The target was a bacterial CopG family transcriptional regulator.

Target sequence: MDIDRAMVSPGSVFATPAEVCNSSELTLEQKVEILRRWEYDARELQVAADENMAGGEAVSLEDVLAALHQLGDGAGPSTPIKQ

Starting antibody Fv, with heavy (HC) and light (LC) chains each numbered sequentially: VH: EVQLVQSGAEVKKPGASVKVSCKASGYTSDEDYVYWVRQAPGQGLEWIGEILIVVDLKNFNEKFKSRATLTVDTSTSTAYLELSSLRSEDTAVYYCAREQLRTYWGQGTLVTVSS VL: DIQMTQSPSSLSASVGDRVTITCKASQNISKKLAWFQQKPGKAPKGLIYSASKLQSGVPSRFSGSGSGTDFTLTISSLQPEDFATYYCQQSFSRPRTFGQGTKVEIK

Predicted complex (target, then binder):
């Protein structure tokens, strides 16, 4: 897979946030980073929908947050991981 | 649409700790980030760290991670930054910000560290 | 860490002038860039999010553009209340980082 593209445009590489968690080609750090960037994209879609600018994507912010929670880490190695 | 009100100015001696509060009012969401920024006199903005409230996930600037503690009390909509082992270089205005994409800022809290 | 470099560091302009400020990222940050305005003694104020989207209540004379590494804030007709320092901020990677600021002064 194109990891650089996944970092910039996660939804163009993965169909769902859960696919990021299940990838055998990514390190834990890469999974967290991809999902955090997807979180930003999901927020953009949420704002666009509020402004009547339909985005057309099915992935919700809730789905991305659930995937981050599944990994148990959104803060990096020096911060406690929360279960 | 959200207002952030921070606690008042603090004067501390080197080696002490300070705890700055940031109370949100108006429309808020637990899906927001709360983050902290400081600005030393005549200087630019320096990001300290954040909490993504709903999952209690934290990120820190490496410079501060050993001395900074970030917490949120969701029952009072109040975020806290605690900074320990203060030095004169920590003299700055400390701002909280609340962000989903749009960013809203508190009024700032001056922390002066002097002997 | 992603470094954000603003140009110029300061400028002098007159009311009515078109002002352009640039921000360059040390690596591709997509459109994950915000612009803030700060007046002396005041907290920063959000102007632009997602590189080009105007925050609510911000005058339409402000606009943002760019993607990847090169970004621009434009004030189409400078007003007296626009004399301030402007910062860009990236949120592509943590730590979030700011540019060093651009001070816009009266000529």
């Amino acid at each position: 897979m194109d990891i650089d593209r996944a970092m910039v445009s996660p939804g163009s590489v993965f169909a769902t946030p859960a696919e990021v968690c299940n990838s055998s080609e990514l390190t834990l750090e890469q999974k967290v980073e991809i999902l955090r960037r997807w979180e930003y994209d999901a927020r953009e879609l949420q704002v666009a929908a509020d402004e009547n600018m339909a985005g057309g994507e099915a992935v919700s912010l809730e789905d991305v947050l659930a995937a981050l929670h599944q990994l148990g880490d959104g803060a990096g190695p020096s911060t406690p991981i929360k279960q | 649409e959200v207002q952030l009100v921070q606690s008042g100015a603090e004067v501390k001696k080197p080696g002490a700790s300070v705890k700055v509060s940031c109370k949100a009012s108006g429309y808020t969401s637990d899906e927001d980030y709360v983050y902290w920024v400081r600005q030393a006199p005549g200087q630019g903005l320096e990001w300290i760290g954040e909490i993504l409230i709903v999952v209690d996930l934290k990120n820190f600037n490496e410079k501060f991670k050993s001395r900074a503690t970030l917490t949120v009390d969701t029952s009072t909509s109040t975020a806290y930054l605690e900074l320990s082992s203060l030095r004169s270089e920590d003299t700055a205005v400390y701002y909280c910000a609340r962000e989903q994409l749009r960013t809203y800022w508190g009024q700032g809290t001056l922390v002066t560290v002097s002997s | 860490d992603i470094q954000m470099t603003q140009s110029p560091s300061s400028l002098s302009a007159s009311v009515g002038d078109r002002v352009t400020i640039t921000c360059k990222a040390s690596q591709n940050i997509s459109k994950k860039l915000a612009w803030f305005q700060q007046k002396p003694g005041k907290a920063p104020k959000g102007l632009i999010y997602s590189a080009s989207k105007l925050q609510s209540g911000v005058p339409s004379r402000f606009s943002g553009s760019g993607s990847g590494t090169d970004f621009t804030l434009t004030i189409s007709s400078l007003q007296p209340e626009d004399f301030a320092t402007y910062y860009c901020q990236q949120s592509f990677s943590r730590p979030r980082t700011f540019g060093q600021g651009t001070k816009v002064e009266i000529k």

All structures and effects of mutations were inferred from computational predictions, and none was measured.

## Mutant 1

The HC L101F and LC R94Q variant was predicted to be a worse binder than the incumbent, here the starting design. HC L101, in CDR-H3, had rested against target Y40, R43 and E44, while LC R94, in CDR-L3, lay against the like-charged target R36. Despite removing that possible repulsion, the mutant could not be placed reliably on the target and was dropped.

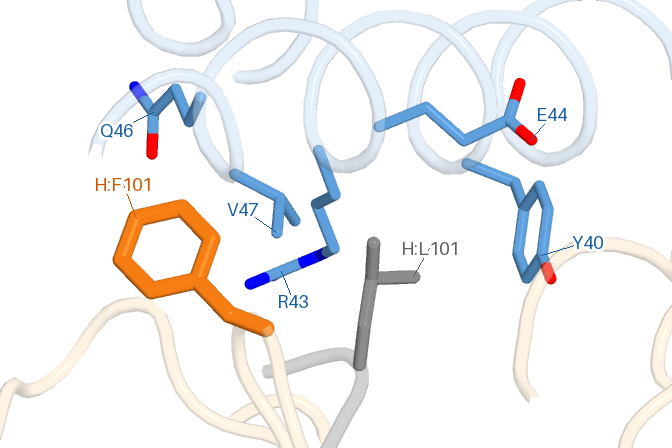
HC L101F near target Y40, R43 and E44, with the old side chain gray, the new one orange and target residues blue. Throughout, dashed lines are the polar contacts of just the one model drawn; the text follows the consensus of the predictions, so the two can differ.

## Mutant 2

HC K58R/L101P with LC S30L/R94E weakened predicted affinity. HC K58 and LC S30 had only grazed target T79 and V8, respectively. Glutamate might have paired with target R36, whereas proline might have distorted CDR-H3, but no dependable complex emerged to test either idea. The incumbent stayed.

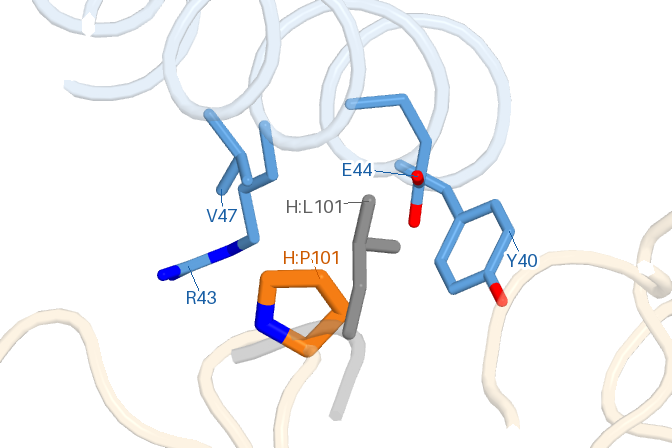
HC L101P beside target Y40, R43, E44 and V47.

## Mutant 3

HC R102F with LC F92Y was evaluated for binding, and the computed call was unfavorable. LC F92 had packed against target V8 and R37 and made a backbone hydrogen bond to R37; HC R102 had no consistent partner. An added hydroxyl may have suited that packing poorly, but the binding geometry was too uncertain to say, and neither mutation was kept.

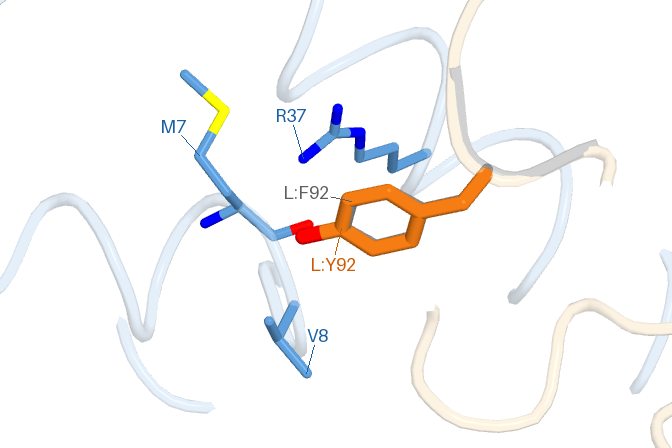
LC F92Y laid onto the earlier pose, with target M7, V8 and R37.

## Mutant 4

Under HC Y33I/V55L, the modelled interaction was strongly disfavored, and the incumbent stood. HC Y33, in CDR-H1, had both packed against and hydrogen-bonded to target E39, while HC V55 brushed target L65 and K82. Isoleucine could not supply that bond, though without a credible complex the loss could not be assigned to either mutation.

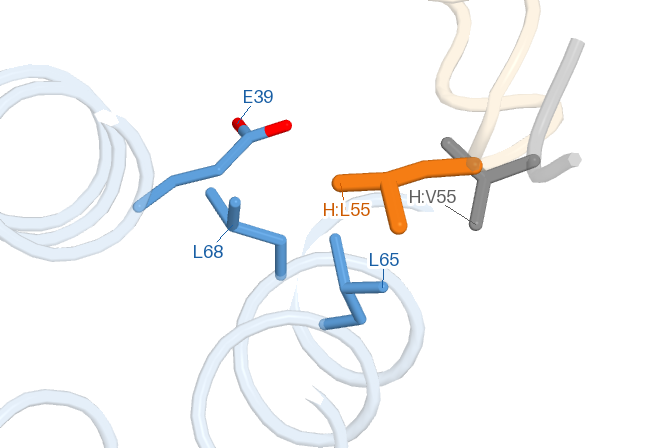
HC V55L near target E39, L65 and L68.

## Mutant 5

The HC D56P/L101R/R102L and LC S50H variant lost predicted affinity and was discarded. HC D56 had leaned on target K82, and LC S50 had hydrogen-bonded to target E44. Arginine at HC 101 would have brought positive charge close to target R43, one plausible liability in a mutant whose placement remained unresolved.

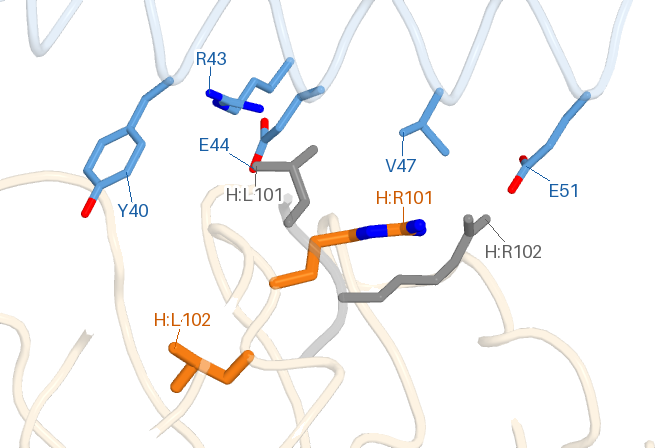
HC L101R/R102L with target Y40, R43, E44, V47 and E51.

## Mutant 6

Per the model, binding after HC L52Y/L101I moved downward. HC L52, in CDR-H2, had lightly touched target E39, R43 and L65, where a tyrosine might have been too bulky. Isoleucine kept HC 101 aliphatic but changed its branching. No trustworthy structure separated these effects, and the starting design remained the incumbent.

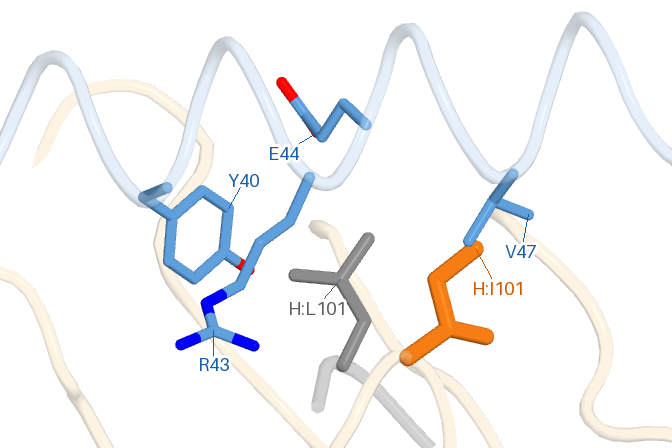
HC L101I laid onto the earlier pose, with target Y40, R43, E44 and V47.

## Mutant 7

The HC E31K/N59F and LC S30A/K32H variant was predicted to be a better binder, and it became the incumbent. HC K31 kept the backbone hydrogen bond to target R43 and the packing on L65, and its reversed charge allowed a salt bridge with target E62. HC F59 covered target V32, R36 and Q83, where asparagine had only skimmed R36.

LC H32 gave up a salt bridge with target D41 but still lay against R37 and Y40. LC A30 made no lasting contact, and LC K31 gained a backbone hydrogen bond to target Y40. The new HC contacts plausibly helped, although no mutation was tested alone.

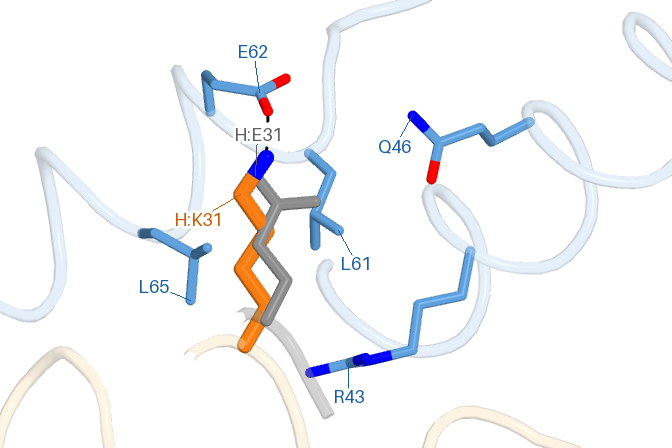
HC E31K among target R43, L61, E62 and L65.

## Mutant 8

LC Y49V/S93G weakened computed affinity and was not retained. Glycine lost the hydrogen bond from LC S93 to target R37, and may also have loosened CDR-L3. Framework position LC 49 was peripheral with either residue. Elsewhere HC L101 came away from target Y40 and E44, and new contacts, including a bond from LC H32 to target D41, apparently did not compensate.

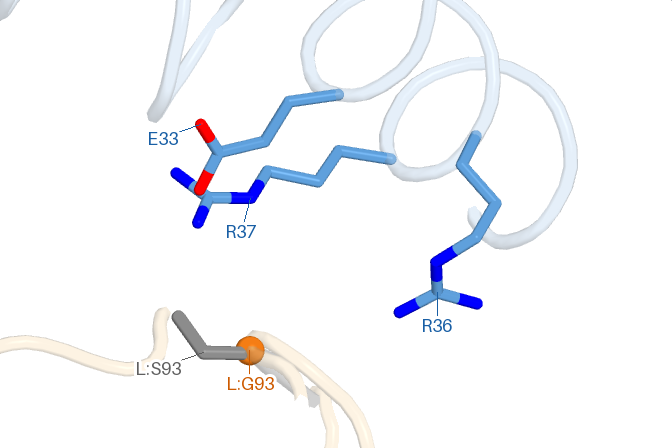
LC S93G beside target E33, R36 and R37.

## Mutant 9

For HC L52N/R102G, the predicted effect on binding was strongly unfavorable. HC L52 had sat at the edge of target E39, R43, L65 and L68, and HC R102 still lacked a steady partner. Such sparse contacts did not explain so large a loss, and the mutant had no reliable placement. The incumbent was unchanged.

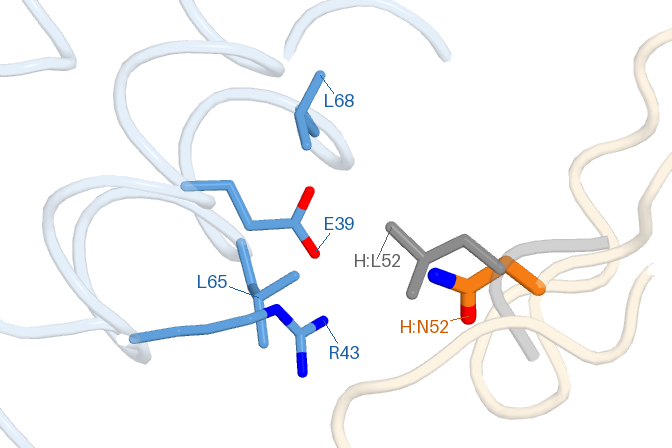
HC L52N laid onto the earlier pose, with target E39, R43, L65 and L68.

## Mutant 10

Under HC Y33R with LC L33F, the modelled interaction was essentially unaffected. HC R33 replaced the hydrogen bond to target E39 with a salt bridge, but also approached target R36 and R43, so attraction and repulsion may have cancelled. LC 33 only grazed target Y40 before and after. Neither mutation was carried forward.

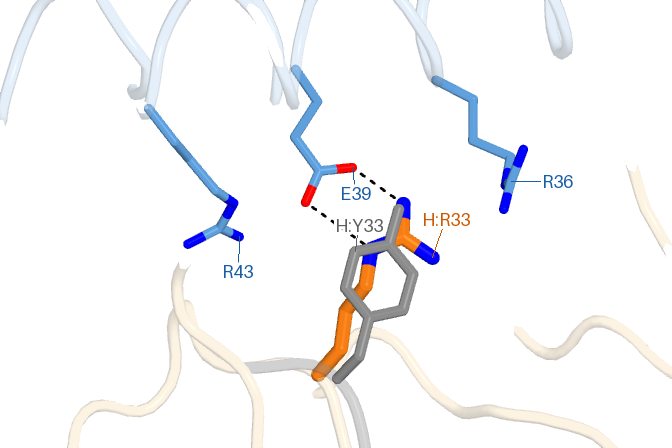
HC Y33R with target R36, E39 and R43.

## Mutant 11

The HC K31E/D56S/Q100F and LC H32Y variant lost predicted affinity and was set aside. The antibody shifted on the target. HC 31 lost its salt bridge with target E62 and, as glutamate, ended up near the like-charged target E39. HC F100 packed against target R36, E39 and R43, LC Y32 held target R37 but not Y40, and HC 56 stayed disengaged. The result fitted a preference for lysine at HC 31 without proving one.

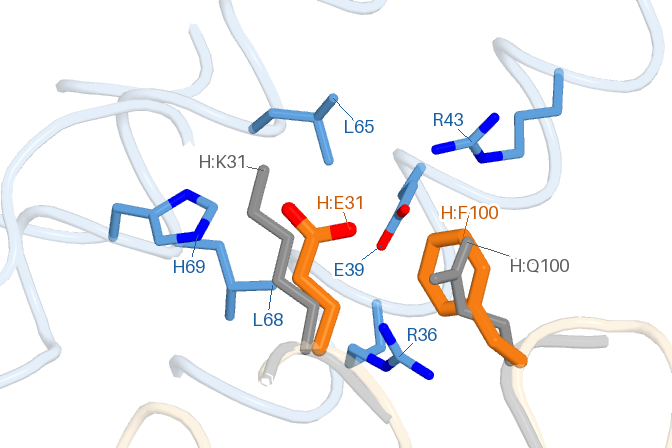
HC K31E/Q100F, the old binder laid onto the new pose, with target R36, E39, R43 and L65.

## Mutant 12

Per the model, binding after HC L52V with LC F92V moved downward, leaving the incumbent in place. The antibody again shifted. LC V92 still touched target R37 but lost the backbone hydrogen bonds to R36 and R37. HC V52 settled against target L65, while HC F59 left target V32 and R36. The larger original side chains may have helped set the antibody's orientation.

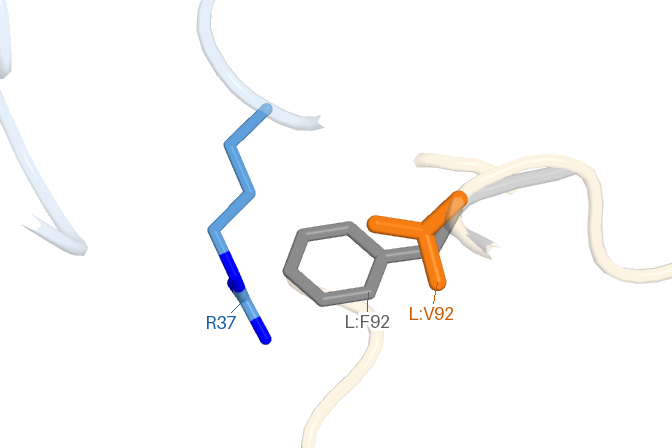
LC F92V, the old binder laid onto the new pose, with target R37.

## Mutant 13

The HC L52V and LC K31M/S50N/R94D variant was predicted to be a far worse binder than the incumbent, and was rejected. LC K31 and S50 had made backbone hydrogen bonds to target Y40, and the serine had further bonds to target Y40 and E44. Asparagine may have fitted that network poorly. With no convincing complex, any pairing of LC D94 with target R36 remained conjecture.

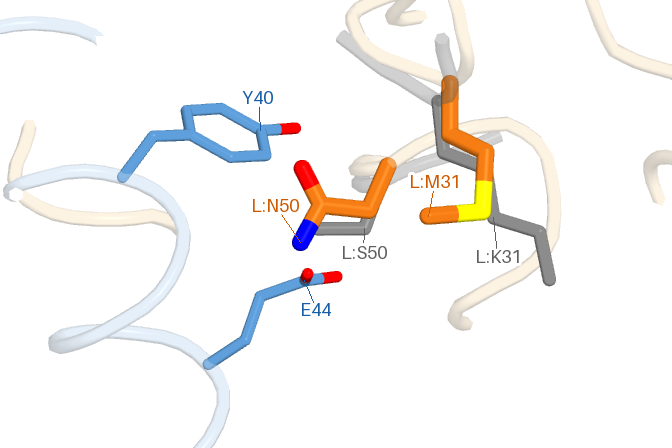
LC K31M/S50N laid onto the earlier pose, with target Y40 and E44.

## Mutant 14

HC L57W with LC S93Y weakened predicted affinity, so the incumbent stayed. Tryptophan reached target L68, G72 and P80, where leucine had met I81. However, LC Y93 lost the hydrogen bond to target R37, LC F92 lost its backbone bond to that residue, and HC F59 left target V32 and R36. The added aromatic packing seemingly could not repay those losses.

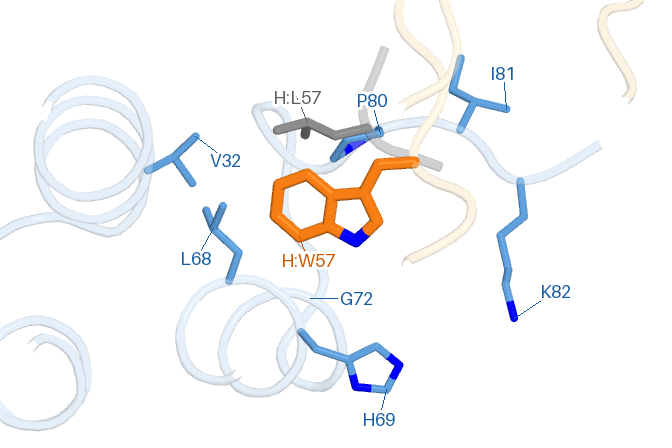
HC L57W near target L68, G72, P80 and I81.

## Mutant 15

HC F59I with LC S50G was evaluated for binding, and the computed call was neutral. HC I59 only brushed target R36 and Q83, and LC G50 retained just the backbone bond to target Y40. LC K31 lost its bond to target Y40, while LC H32 gained one to target D41. The contacts did not fully explain this tolerance, and the mutations were not adopted.

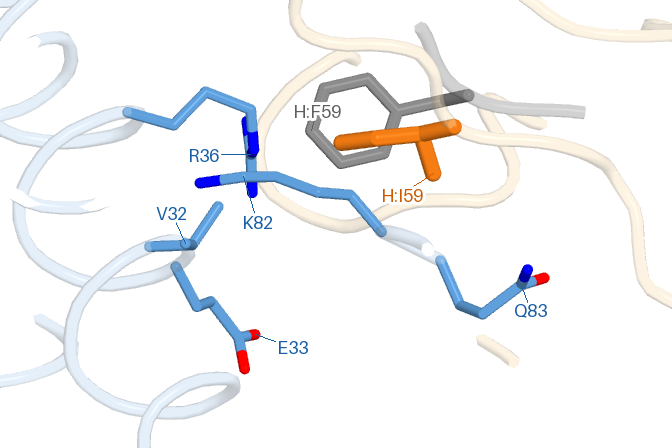
HC F59I beside target V32, R36 and Q83.

## Mutant 16

Under HC Y33R/F59Y/R102Y with LC H32V, the predicted interaction was strongly disfavored. No dependable arrangement was found, and the incumbent held. HC Y33R had been tolerated in mutant 10, which pointed toward the other mutations or the combination. Valine at LC 32, for instance, may have been too short to span target R37 and Y40 as histidine had.

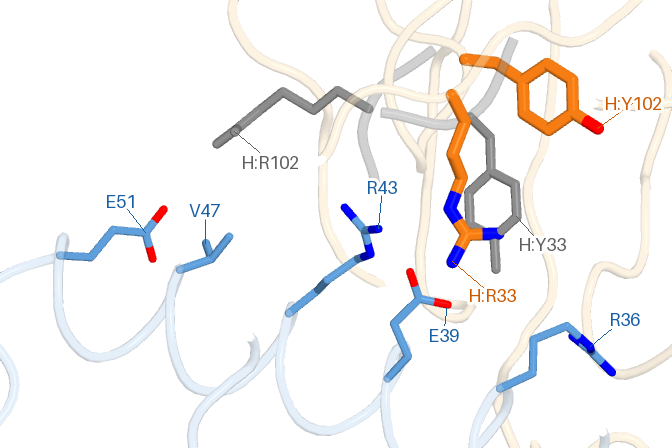
HC Y33R/R102Y laid onto the earlier pose, with target R36, E39, R43 and E51.

## Mutant 17

The HC F59R/L101I variant gained predicted affinity and became the incumbent. HC R59 traded packing on target V32 and R36 for salt bridges with E29 and E33 and a hydrogen bond to Q83, which may have outweighed the like charge of R36 nearby. HC I101 kept target Y40 and R43 but released E44, and HC Q100 gained a backbone bond to target R43. Since HC L101I also appeared in mutant 6, that earlier loss more likely reflected HC L52Y or the different background.

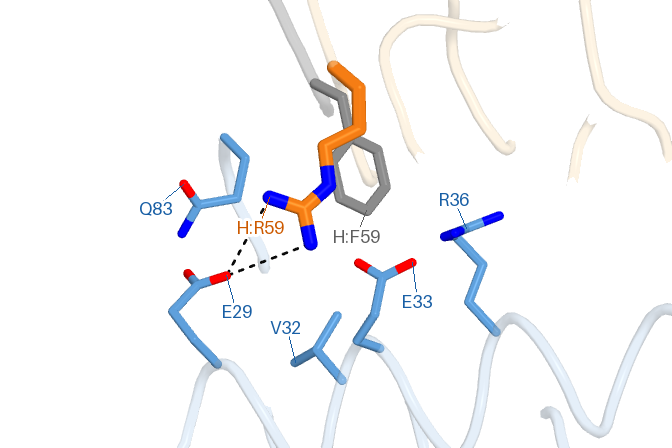
HC F59R among target E29, E33, R36 and Q83.

## Mutant 18

Per the model, binding after HC Y33I/R59F/Q100Y with LC N28E moved upward, and all four mutations were kept. HC Y100 preserved the backbone bond to target R43 and added packing across R43, Q46, V47 and L61, a broad surface suited to an aromatic ring. HC I33 lost target E39 but stayed against R43, HC F59 exchanged the salt bridges for packing on target V32 and R36, and LC 28 remained on target V8.

Elsewhere HC E50 formed a salt bridge with target R36, and HC L52 and V55 closed onto target E39 and L65, respectively. These gains plausibly outweighed the lost polar contacts, but no single mutation could be credited. HC Y33I had also been part of mutant 4, so its outcome depended on the company it kept.

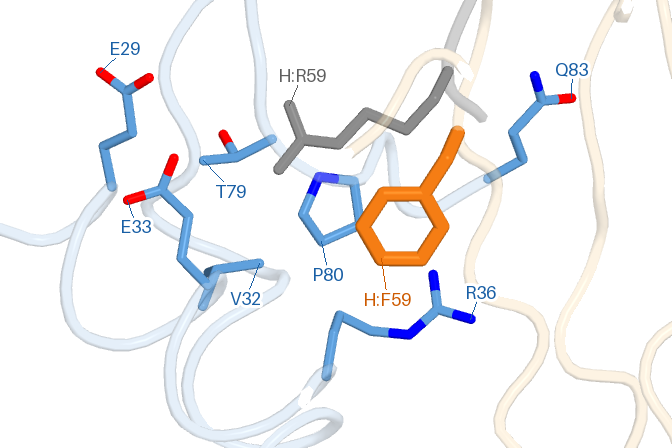
HC R59F among target E29, V32, E33 and R36.

## The final design

Mutant 18 was the best design overall, with far better predicted binding than the start and a confidently modelled interface. It carried HC E31K/Y33I/N59F/Q100Y/L101I and LC N28E/S30A/K32H.

Final sequence: VH: EVQLVQSGAEVKKPGASVKVSCKASGYTSDKDIVYWVRQAPGQGLEWIGEILIVVDLKFFNEKFKSRATLTVDTSTSTAYLELSSLRSEDTAVYYCAREYIRTYWGQGTLVTVSS VL: DIQMTQSPSSLSASVGDRVTITCKASQEIAKHLAWFQQKPGKAPKGLIYSASKLQSGVPSRFSGSGSGTDFTLTISSLQPEDFATYYCQQSFSRPRTFGQGTKVEIK

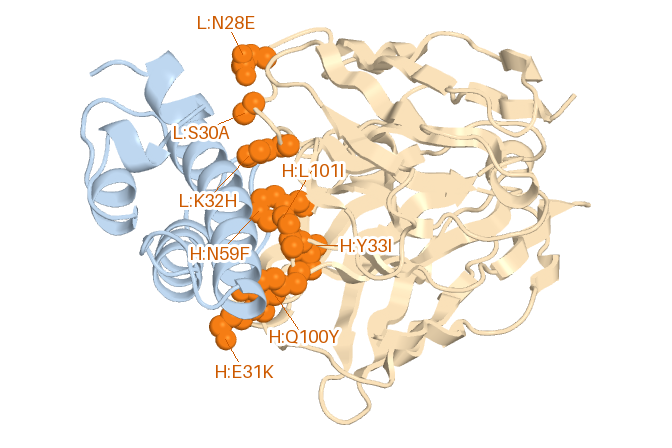
The final complex, with the target pale blue, the binder pale orange and side chains that differ from the start as orange spheres.

## What the target wanted

The predictions favored a binder that covered the target's helical face from R36 to V47 and reached the neighboring L61, L65 and L68. Around target R43, they favored tyrosine at HC 100, leucine or isoleucine at HC 101, and lysine at HC 31 to pair with target E62. Aliphatic HC L52, V55 and L57 lined target L65 and L68. HC 59 was more permissive, accepting hydrophobic residues near target V32 and R36 or an arginine directed at E29 and E33.

On the light chain, the predictions favored aromatic LC F92 and small, polar LC S93 to hold target R37. LC H32 suited target R37, Y40 and D41, and a small residue at LC 50 suited target Y40.

Every mutant that replaced HC L52, HC R102, LC F92, LC S93 or LC R94 fared worse, although always alongside other mutations. Some of these residues had looked dispensable: HC R102 began without a partner but finished in a salt bridge with target E51, and LC R94 sat beside a like charge. The predictions therefore favored leaving these five alone, and avoiding glutamate at HC 31 or any loss of the hydrogen bonds to target R37.